A binder at this site on cellular retinoic acid binding protein 2 (from Neognathae) has to cover a largely hydrophobic surface, spread over a helix and a nearby turn between strands, while accommodating the charged and polar groups around it.

Target sequence: MPNFSGNWKMKSSENFEELLKALGVNVMLRKIAVAAAAKPAVEIRQDGESFYIRTSTPVRTTEIRFRVGEEFEEQTVDGRPCKSLARWESEKKMVCEQRLLRGDGPKTGWAREMSSDGELILTMTADDVVCTRVYIRE

The starting design was a 64-residue helical minibinder: DDEELEYYERILRIALAIYRELRREAERLKRAGADTEEVREAFRNVAIARSIVRRLERDIRRRQ

A model of the two together, with the target as the first chain:
């Protein structure tokens, strides 16, 4: 059973701007977001089924606290409030479905998976667009 | 520390340039009598960019 706790630095990122475009983010604001997302700082603290995850860039800091199996509130990648529910898809993979609190938009979600090499794989989706980020422990 | 501050300053320069461009376009649309929702969306984007600039300015001051 993997433990996700740690400080994580991003090794690679694919399709982040495409994800923002699918979410309807203005093209000029995407330029800021892409520039600021080059070096996210990620801290995860896991205690059993309870998680704290902080992600920080120069332009945005998010913190979520949740238990697997219990709904919690967070924001979509583009900052819209949502209800989220995480569940284990396998021993090493947690998947999260999201539902907007207000309005309509693409179907969103994320997954966090520990690879056999101990890397953290974050997948973020908006309809059929998938952004994949890989992190290594600092 | 100096590398992180330089990174934040670079992002601020990008954000300021974008804020100015968004504001210029929003005001042009308003003067031209564009659709009410189009003008509202343009100013929403200006507000987002302004908030980013203010955050970066605060964070840079804190690091100095």
């Amino acid at each position: 059973m993997p433990n996700f706790s740690g400080n994580w630095k991003m090794k690679s990122s694919e399709n982040f701007e495409e994800l923002l475009k699918a979410l309807g983010v203005n093209v000029m604001l995407r330029k800021i977001a892409v520039a600021a997302a080059a070096k996210p700082a990620v801290e995860i603290r896991q205690d059993g089924e309870s998680f704290y995850i902080r992600t920080s860039t120069p332009v945005r800091t998010t913190e979520i606290r949740f238990r697997v199996g219990e709904e919690f509130e967070e924001q979509t990648v583009d900052g819209r409030p949502c209800k989220s529910l995480a569940r284990w898809e396998s021993e090493k993979k947690m998947v999260c479905e999201q539902r907007l609190l207000r309005g309509d938009g693409p179907k969103t979600g994320w997954a966090r998976e520990m690879s056999s090499d101990g890397e953290l794989i974050l997948t973020m989706t908006a309809d059929d667009v998938v952004c994949t980020r890989v992190y290594i422990r600092e | 520390d100096d590398e992180e501050l330089e990174y934040y300053e670079r992002i601020l320069r990008i954000a300021l340039a974008i804020y100015r461009e968004l504001r210029r376009e929003a005001e042009r649309l308003k003067r031209a009598g564009a659709d009410t929702e189009e003008v509202r969306e343009a100013f929403r984007n200006v507000a987002i960019a302004r908030s980013i600039v203010r955050r970066l300015e605060r964070d840079i001051r804190r690091r100095q």

Every binding verdict below came from a computed assessment of a predicted structure, and nothing was measured. Each variant was made from the best design so far and compared with it.

### Variant 1: I14V

The binder's Ile14, in helix 1, rested against target Ile32. With valine there, the design was less likely to bind, by the model. Val14 only grazed target Ile32 and Ala35, so it was probably too short to pack well.

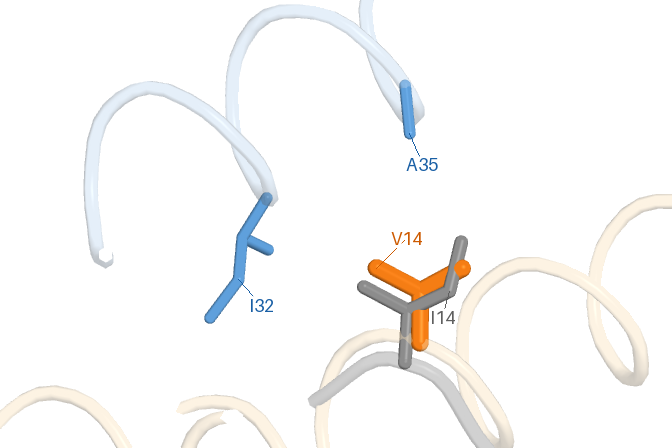
I14V is shown with the old side chain in gray, the new one in orange, and target Ile32 and Ala35 in blue. In every panel, a dashed line is a polar contact in that particular model; the text goes by what most predictions agree on, which may be fewer bonds.

### Variant 2: I18Y

One turn along, binder Ile18 lay against target Met28, Lys31 and Ile32. Tyrosine left the predicted chance of binding about the same and was not kept. The ring met the same residues while binder Ile14 lost its contact with target Ile32, so the added bulk apparently brought no net gain.

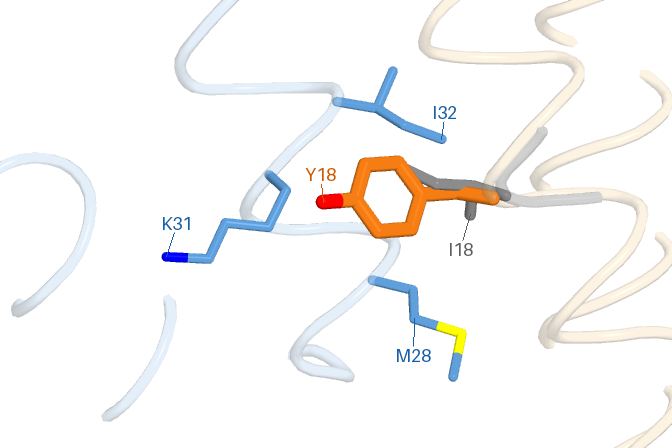
I18Y beside target Met28, Lys31 and Ile32.

### Variant 3: A15L

Leucine replaced binder Ala15, whose methyl group sat against target Ile32. The model judged this variant far less likely to bind and could not place it reliably on the target. A plausible reason is that the helices came too close here to admit a larger side chain.

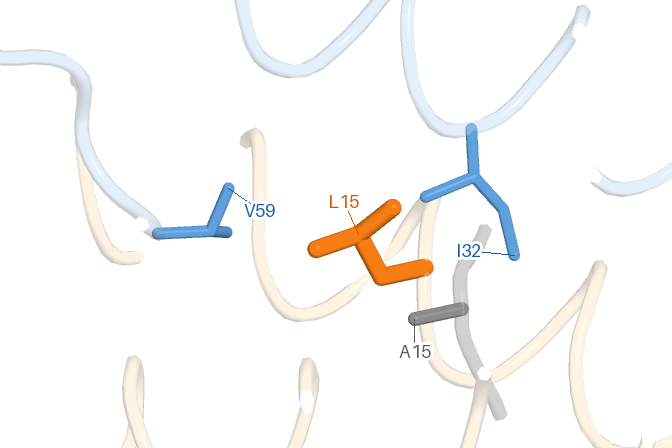
A15L with target Ile32 and Val59.

### Variant 4: A15E+E21R

These helix 1 mutations changed Ala15, which touched target Ile32, and Glu21, which touched target Met28. Predicted binding became far less likely, and no trustworthy complex emerged. Forcing a larger, charged glutamate against isoleucine could explain that, although neither mutation was tested alone.

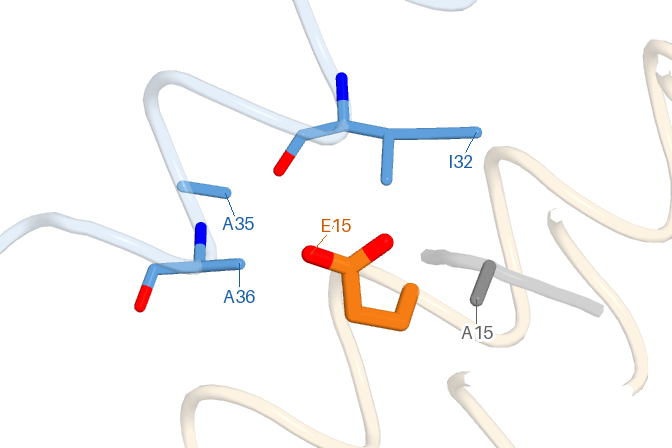
A15E near target Ile32, Ala35 and Ala36.

### Variant 5: Y7F

Binder Tyr7, early in helix 1, hydrogen-bonded to the backbone of target Ala35 and Ala36 and leaned on Pro58. Removing its hydroxyl made the design more likely to bind, by the model, and Y7F was carried forward.

Phe7 nestled against target Ala36, Lys39 and Pro58. In this design, binder Glu3 also formed a salt bridge with target Lys39, and binder Ile11 reached target Pro58. A hydroxyl must shed water to enter an interface, and its hydrogen bonds here may not have repaid that cost.

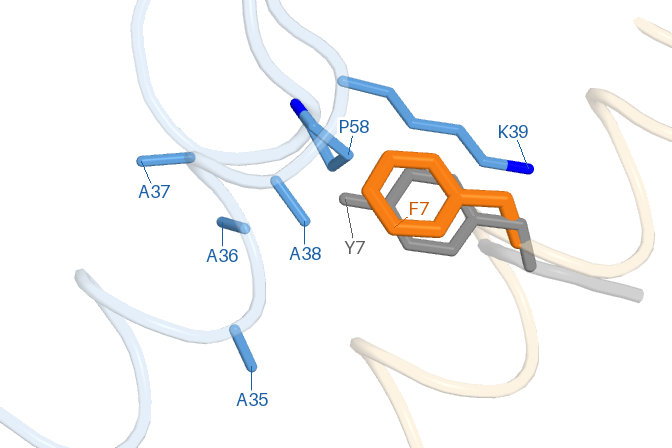
Y7F among target Ala35 through Lys39 and Pro58.

### Variant 6: I14F

An aromatic ring took the place of binder Ile14, a neighbor of target Ile32. The modelled likelihood of binding fell sharply. Phe14 reached target Lys31, Ile32 and Ala35, but binder Glu3 and Phe7 both lost target Lys39, and binder Ile11 lost target Pro58. The ring may have gained its local contacts by nudging the start of helix 1 out of position.

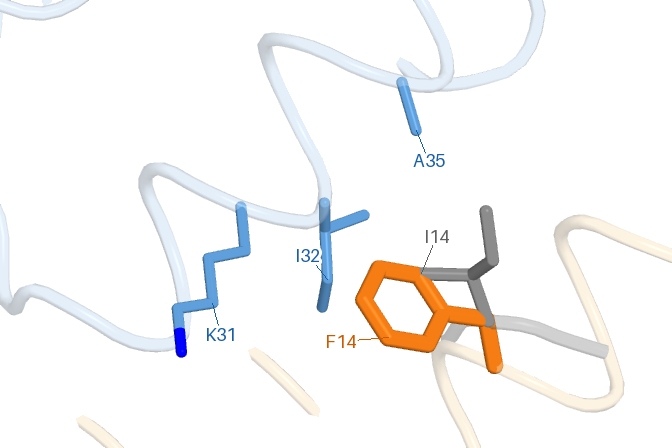
I14F against target Lys31, Ile32 and Ala35.

### Variant 7: Y8F+E21K

In helix 1, Tyr8 contacted target Pro58 and Glu21 contacted target Met28. The double mutant was about as likely to bind in the prediction, and neither mutation was retained. Both new residues kept those partners, though binder Glu3 lost its salt bridge. The contacts probably relied on the ring and on side-chain carbons more than on the hydroxyl or the charge.

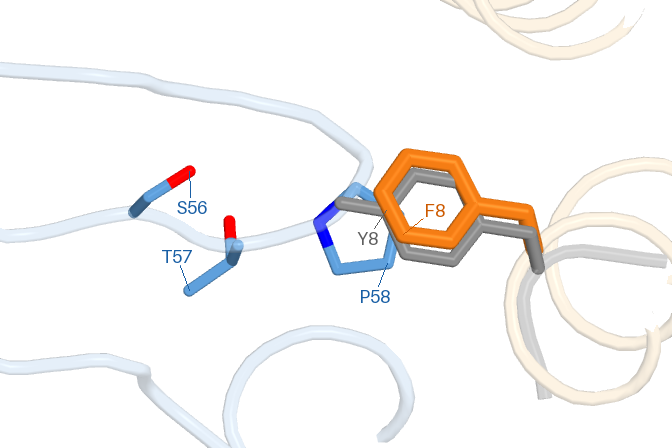
Y8F beside target Ser56, Thr57 and Pro58.

### Variant 8: F7V

Binder Phe7, which lay against target Ala36, Lys39 and Pro58, became valine. By the model, binding was far less likely. Val7 made no lasting contact with the target. Binder Leu56 gained target Val59, but the Glu3 salt bridge disappeared and binder Ile14 came off target Ile32. Valine seemingly could not span the gap that a ring had filled.

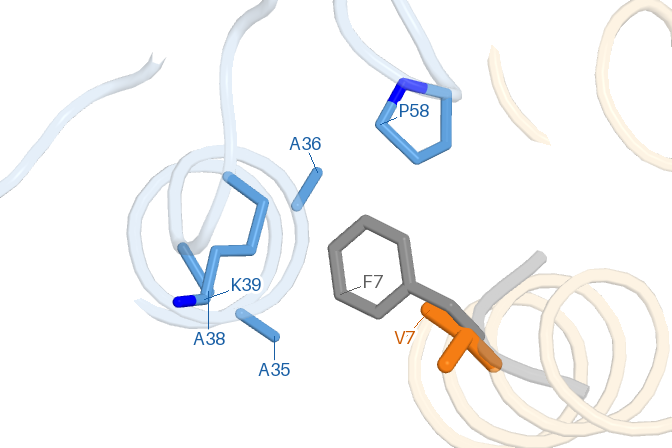
F7V with target Ala35, Ala36, Ala38, Lys39 and Pro58.

### Variant 9: Y8W+I11M

Binder Tyr8 touched target Pro58, while binder Ile11 covered target Ala35, Ala36 and Pro58. Mutating both left the design far less likely to bind, according to the model. With no dependable arrangement of the complex, the loss could not be traced to either the larger ring or the more flexible methionine.

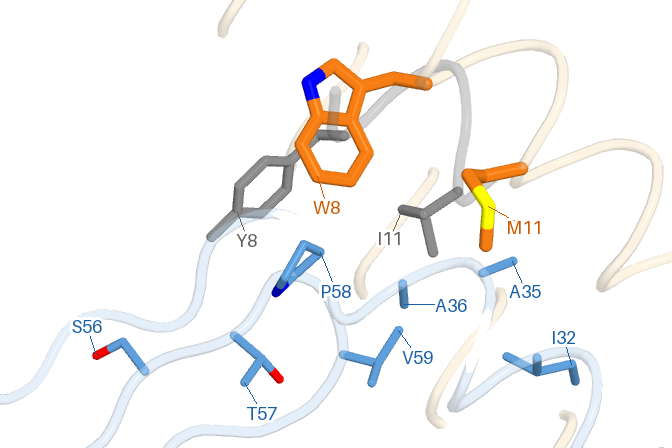
Y8W+I11M near target Ile32, Ala35, Ala36 and Ser56 through Val59.

### Variant 10: L56E

In helix 2, Leu56 sat against target Pro58. Glutamate there greatly lowered the predicted chance of binding. It still touched the proline, but binder Ile14 and Ala15 both lost target Ile32, and the Glu3 salt bridge broke. A carboxylate is costly to bury against a nonpolar surface, and accommodating it may have shifted the whole binder.

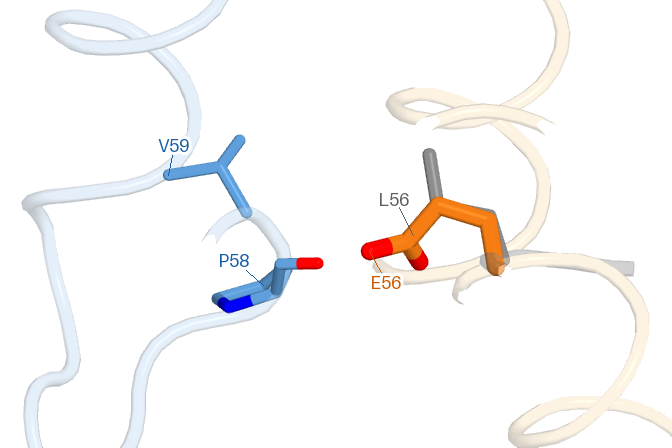
L56E beside target Pro58 and Val59.

### Variant 11: Y8W

This time binder Tyr8, next to target Pro58, became tryptophan with no other mutation. The model again found binding far less likely, so Y8W did not need I11M to do harm. Trp8 still met the proline, and the contacts did not explain the drop.

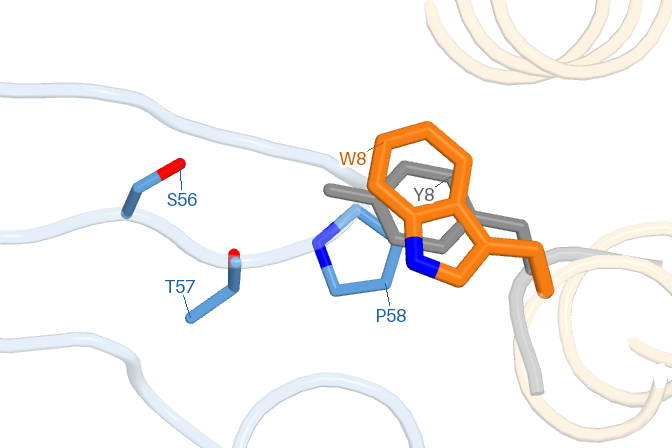
Y8W with target Ser56, Thr57 and Pro58.

### Variant 12: R10V+R55W

Binder Arg10, in helix 1, had no consistent target partner. Arg55, in helix 2, hydrogen-bonded to target Thr61 and the Pro58 backbone and lay along Val59 and Arg60. Replacing both arginines made binding far less likely in the model, which gave no reliable placement. Losing the Arg55 hydrogen bonds seemed the likelier cause, but valine is a poor helix former and could have contributed.

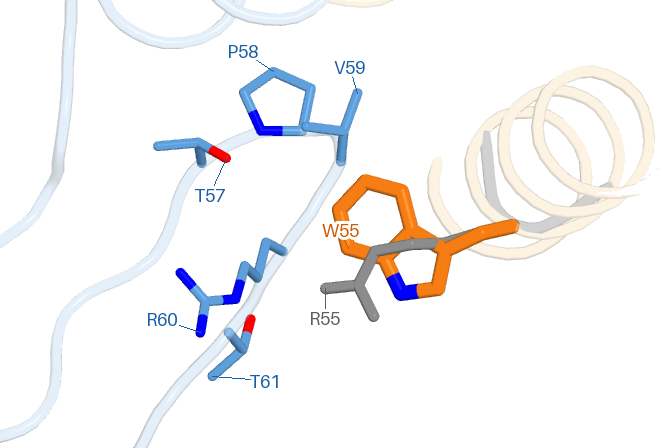
R55W, with the variant overlaid on the earlier design's pose, near target Thr57 through Thr61.

### Variant 13: I18A+D59S

Binder Ile18 contacted target Met28, Lys31 and Ile32, whereas Asp59, in helix 2, only brushed target Pro58. This pair was more likely to bind, by the model, and both mutations joined Y7F in the best design so far.

Ala18 kept target Met28 and Ile32 but no longer reached Lys31, and Ser59 had no persistent contact. Binder Leu56 gained target Val59, while the Glu3 salt bridge and the contact between binder Ile11 and target Pro58 were lost. A smaller residue at 18 may have eased the fit, or removing a charge near the proline may have helped. No variant separated the two effects.

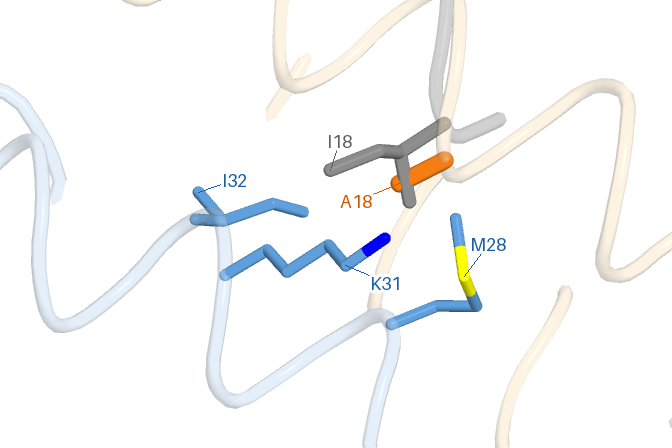
I18A against target Met28, Lys31 and Ile32.

### Variant 14: F7H

Histidine replaced binder Phe7 where it met target Ala36, Lys39 and Pro58. The computed likelihood of binding was essentially unchanged, and phenylalanine stayed. His7 only skimmed those residues and target Ala35, while binder Ile11 regained target Pro58. Given the valine result, a flat ring may have mattered more here than hydrophobicity alone.

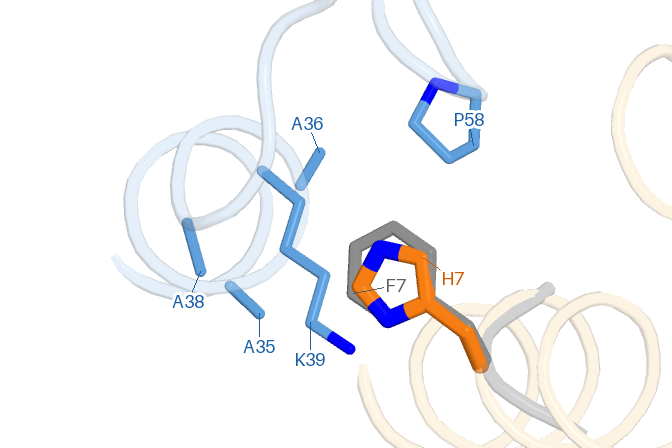
F7H among target Ala35, Ala36, Ala38, Lys39 and Pro58.

### Variant 15: I48L

Ile48, in binder helix 2, touched target Leu29. Its isomer leucine was about equally likely to bind, by the model, and was not adopted. The contact persisted, suggesting that either branching pattern suited this spot.

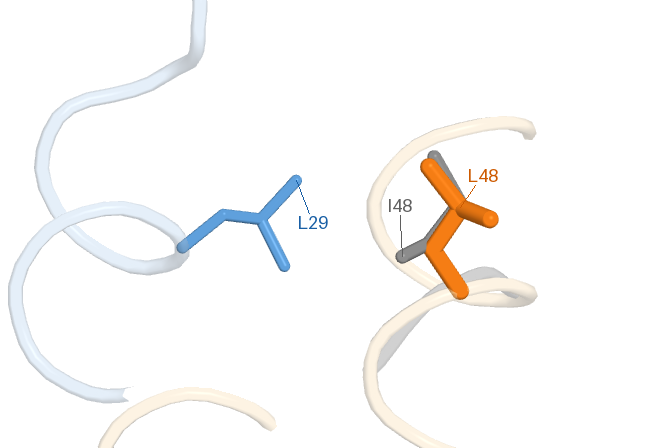
I48L beside target Leu29.

### Variant 16: L22A

Binder Leu22, in helix 1, bridged target Met28 and Leu29. Trimming it to alanine made predicted binding less likely. Ala22 held only Met28, and binder Arg55 slipped off target Arg60, although the Glu3 salt bridge returned. Reduced hydrophobic cover over target Leu29 was the probable cost.

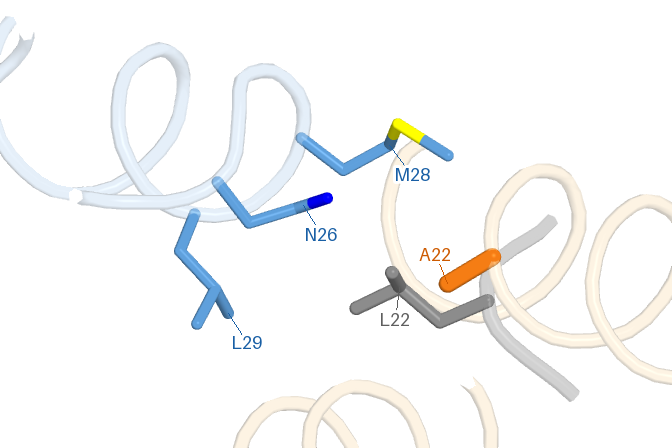
L22A near target Asn26, Met28 and Leu29.

### Variant 17: I48V+A49F

In helix 2, Ile48 rested on target Leu29, which binder Ala49 scarcely reached. The model rated the double mutant far less likely to bind and settled on no convincing complex. Phenylalanine may have been too large for the space, though shortening residue 48 could also have mattered.

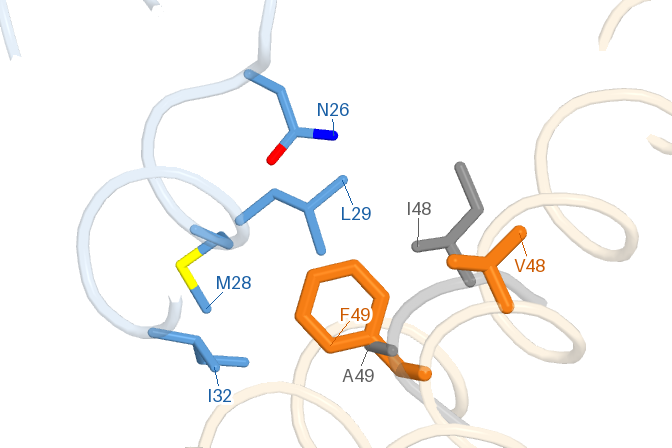
I48V+A49F with target Asn26, Met28, Leu29 and Ile32.

### Variant 18: A15M

Binder Ala15, against target Ile32, was exchanged for the unbranched, flexible methionine. Binding became far less likely by the model's estimate, and the binder's position was uncertain. Together with the leucine and glutamate variants, this suggested that there was little room beyond a methyl group.

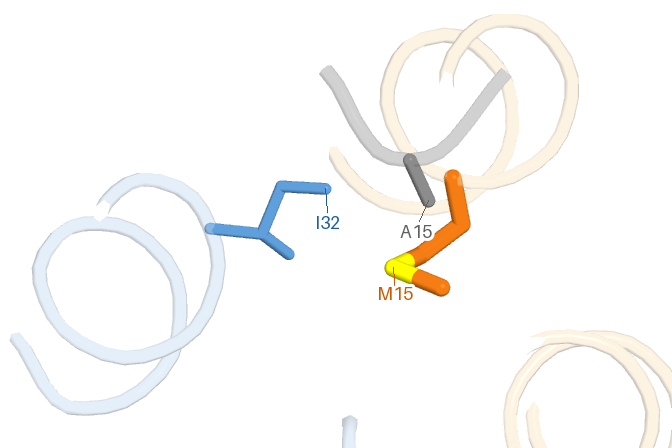
A15M against target Ile32.

### The final design

The best design overall came from variant 13 and carried Y7F+I18A+D59S. By the model it was far more likely to bind than the starting design, and its interface was predicted with confidence.

Final sequence: DDEELEFYERILRIALAAYRELRREAERLKRAGADTEEVREAFRNVAIARSIVRRLERSIRRRQ

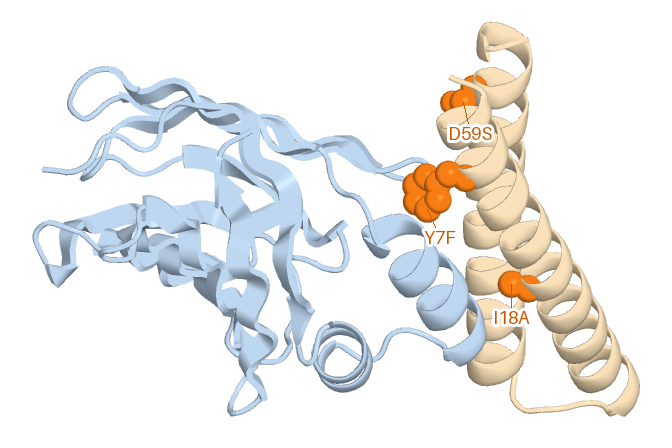
The whole final complex, with the target in pale blue, the binder in pale orange, and the side chains that differ from the start as orange spheres.

### What this target wants from a binder

The predictions favored closely fitted nonpolar side chains along the target's helix. Around target Ile32, that meant alanine at binder position 15 and isoleucine at 14, where both a smaller and a larger residue did worse. Binder Leu22 and either isoleucine or leucine at 48 covered target Leu29. Position 18 tolerated a range of sizes, with alanine favored in combination with Ser59. Binder Ile11, Asn45 and Ile52 also lined the interface but were never tested individually.

Around target Pro58, the predictions favored phenylalanine or histidine at binder position 7, tyrosine or phenylalanine at 8, and leucine at 56. Binder Arg55 supplied the hydrogen bonds that remained in the final design, while those of Tyr7 and the Glu3 salt bridge were dispensable.

The model argued against bulk at binder position 15, tryptophan at 8, glutamate at 56, and short side chains at 7 or 22, as well as the pairs R10V+R55W and I48V+A49F. No variant that added bulk improved predicted binding, so matching each side chain to the available space appeared to count for more than adding hydrophobic surface.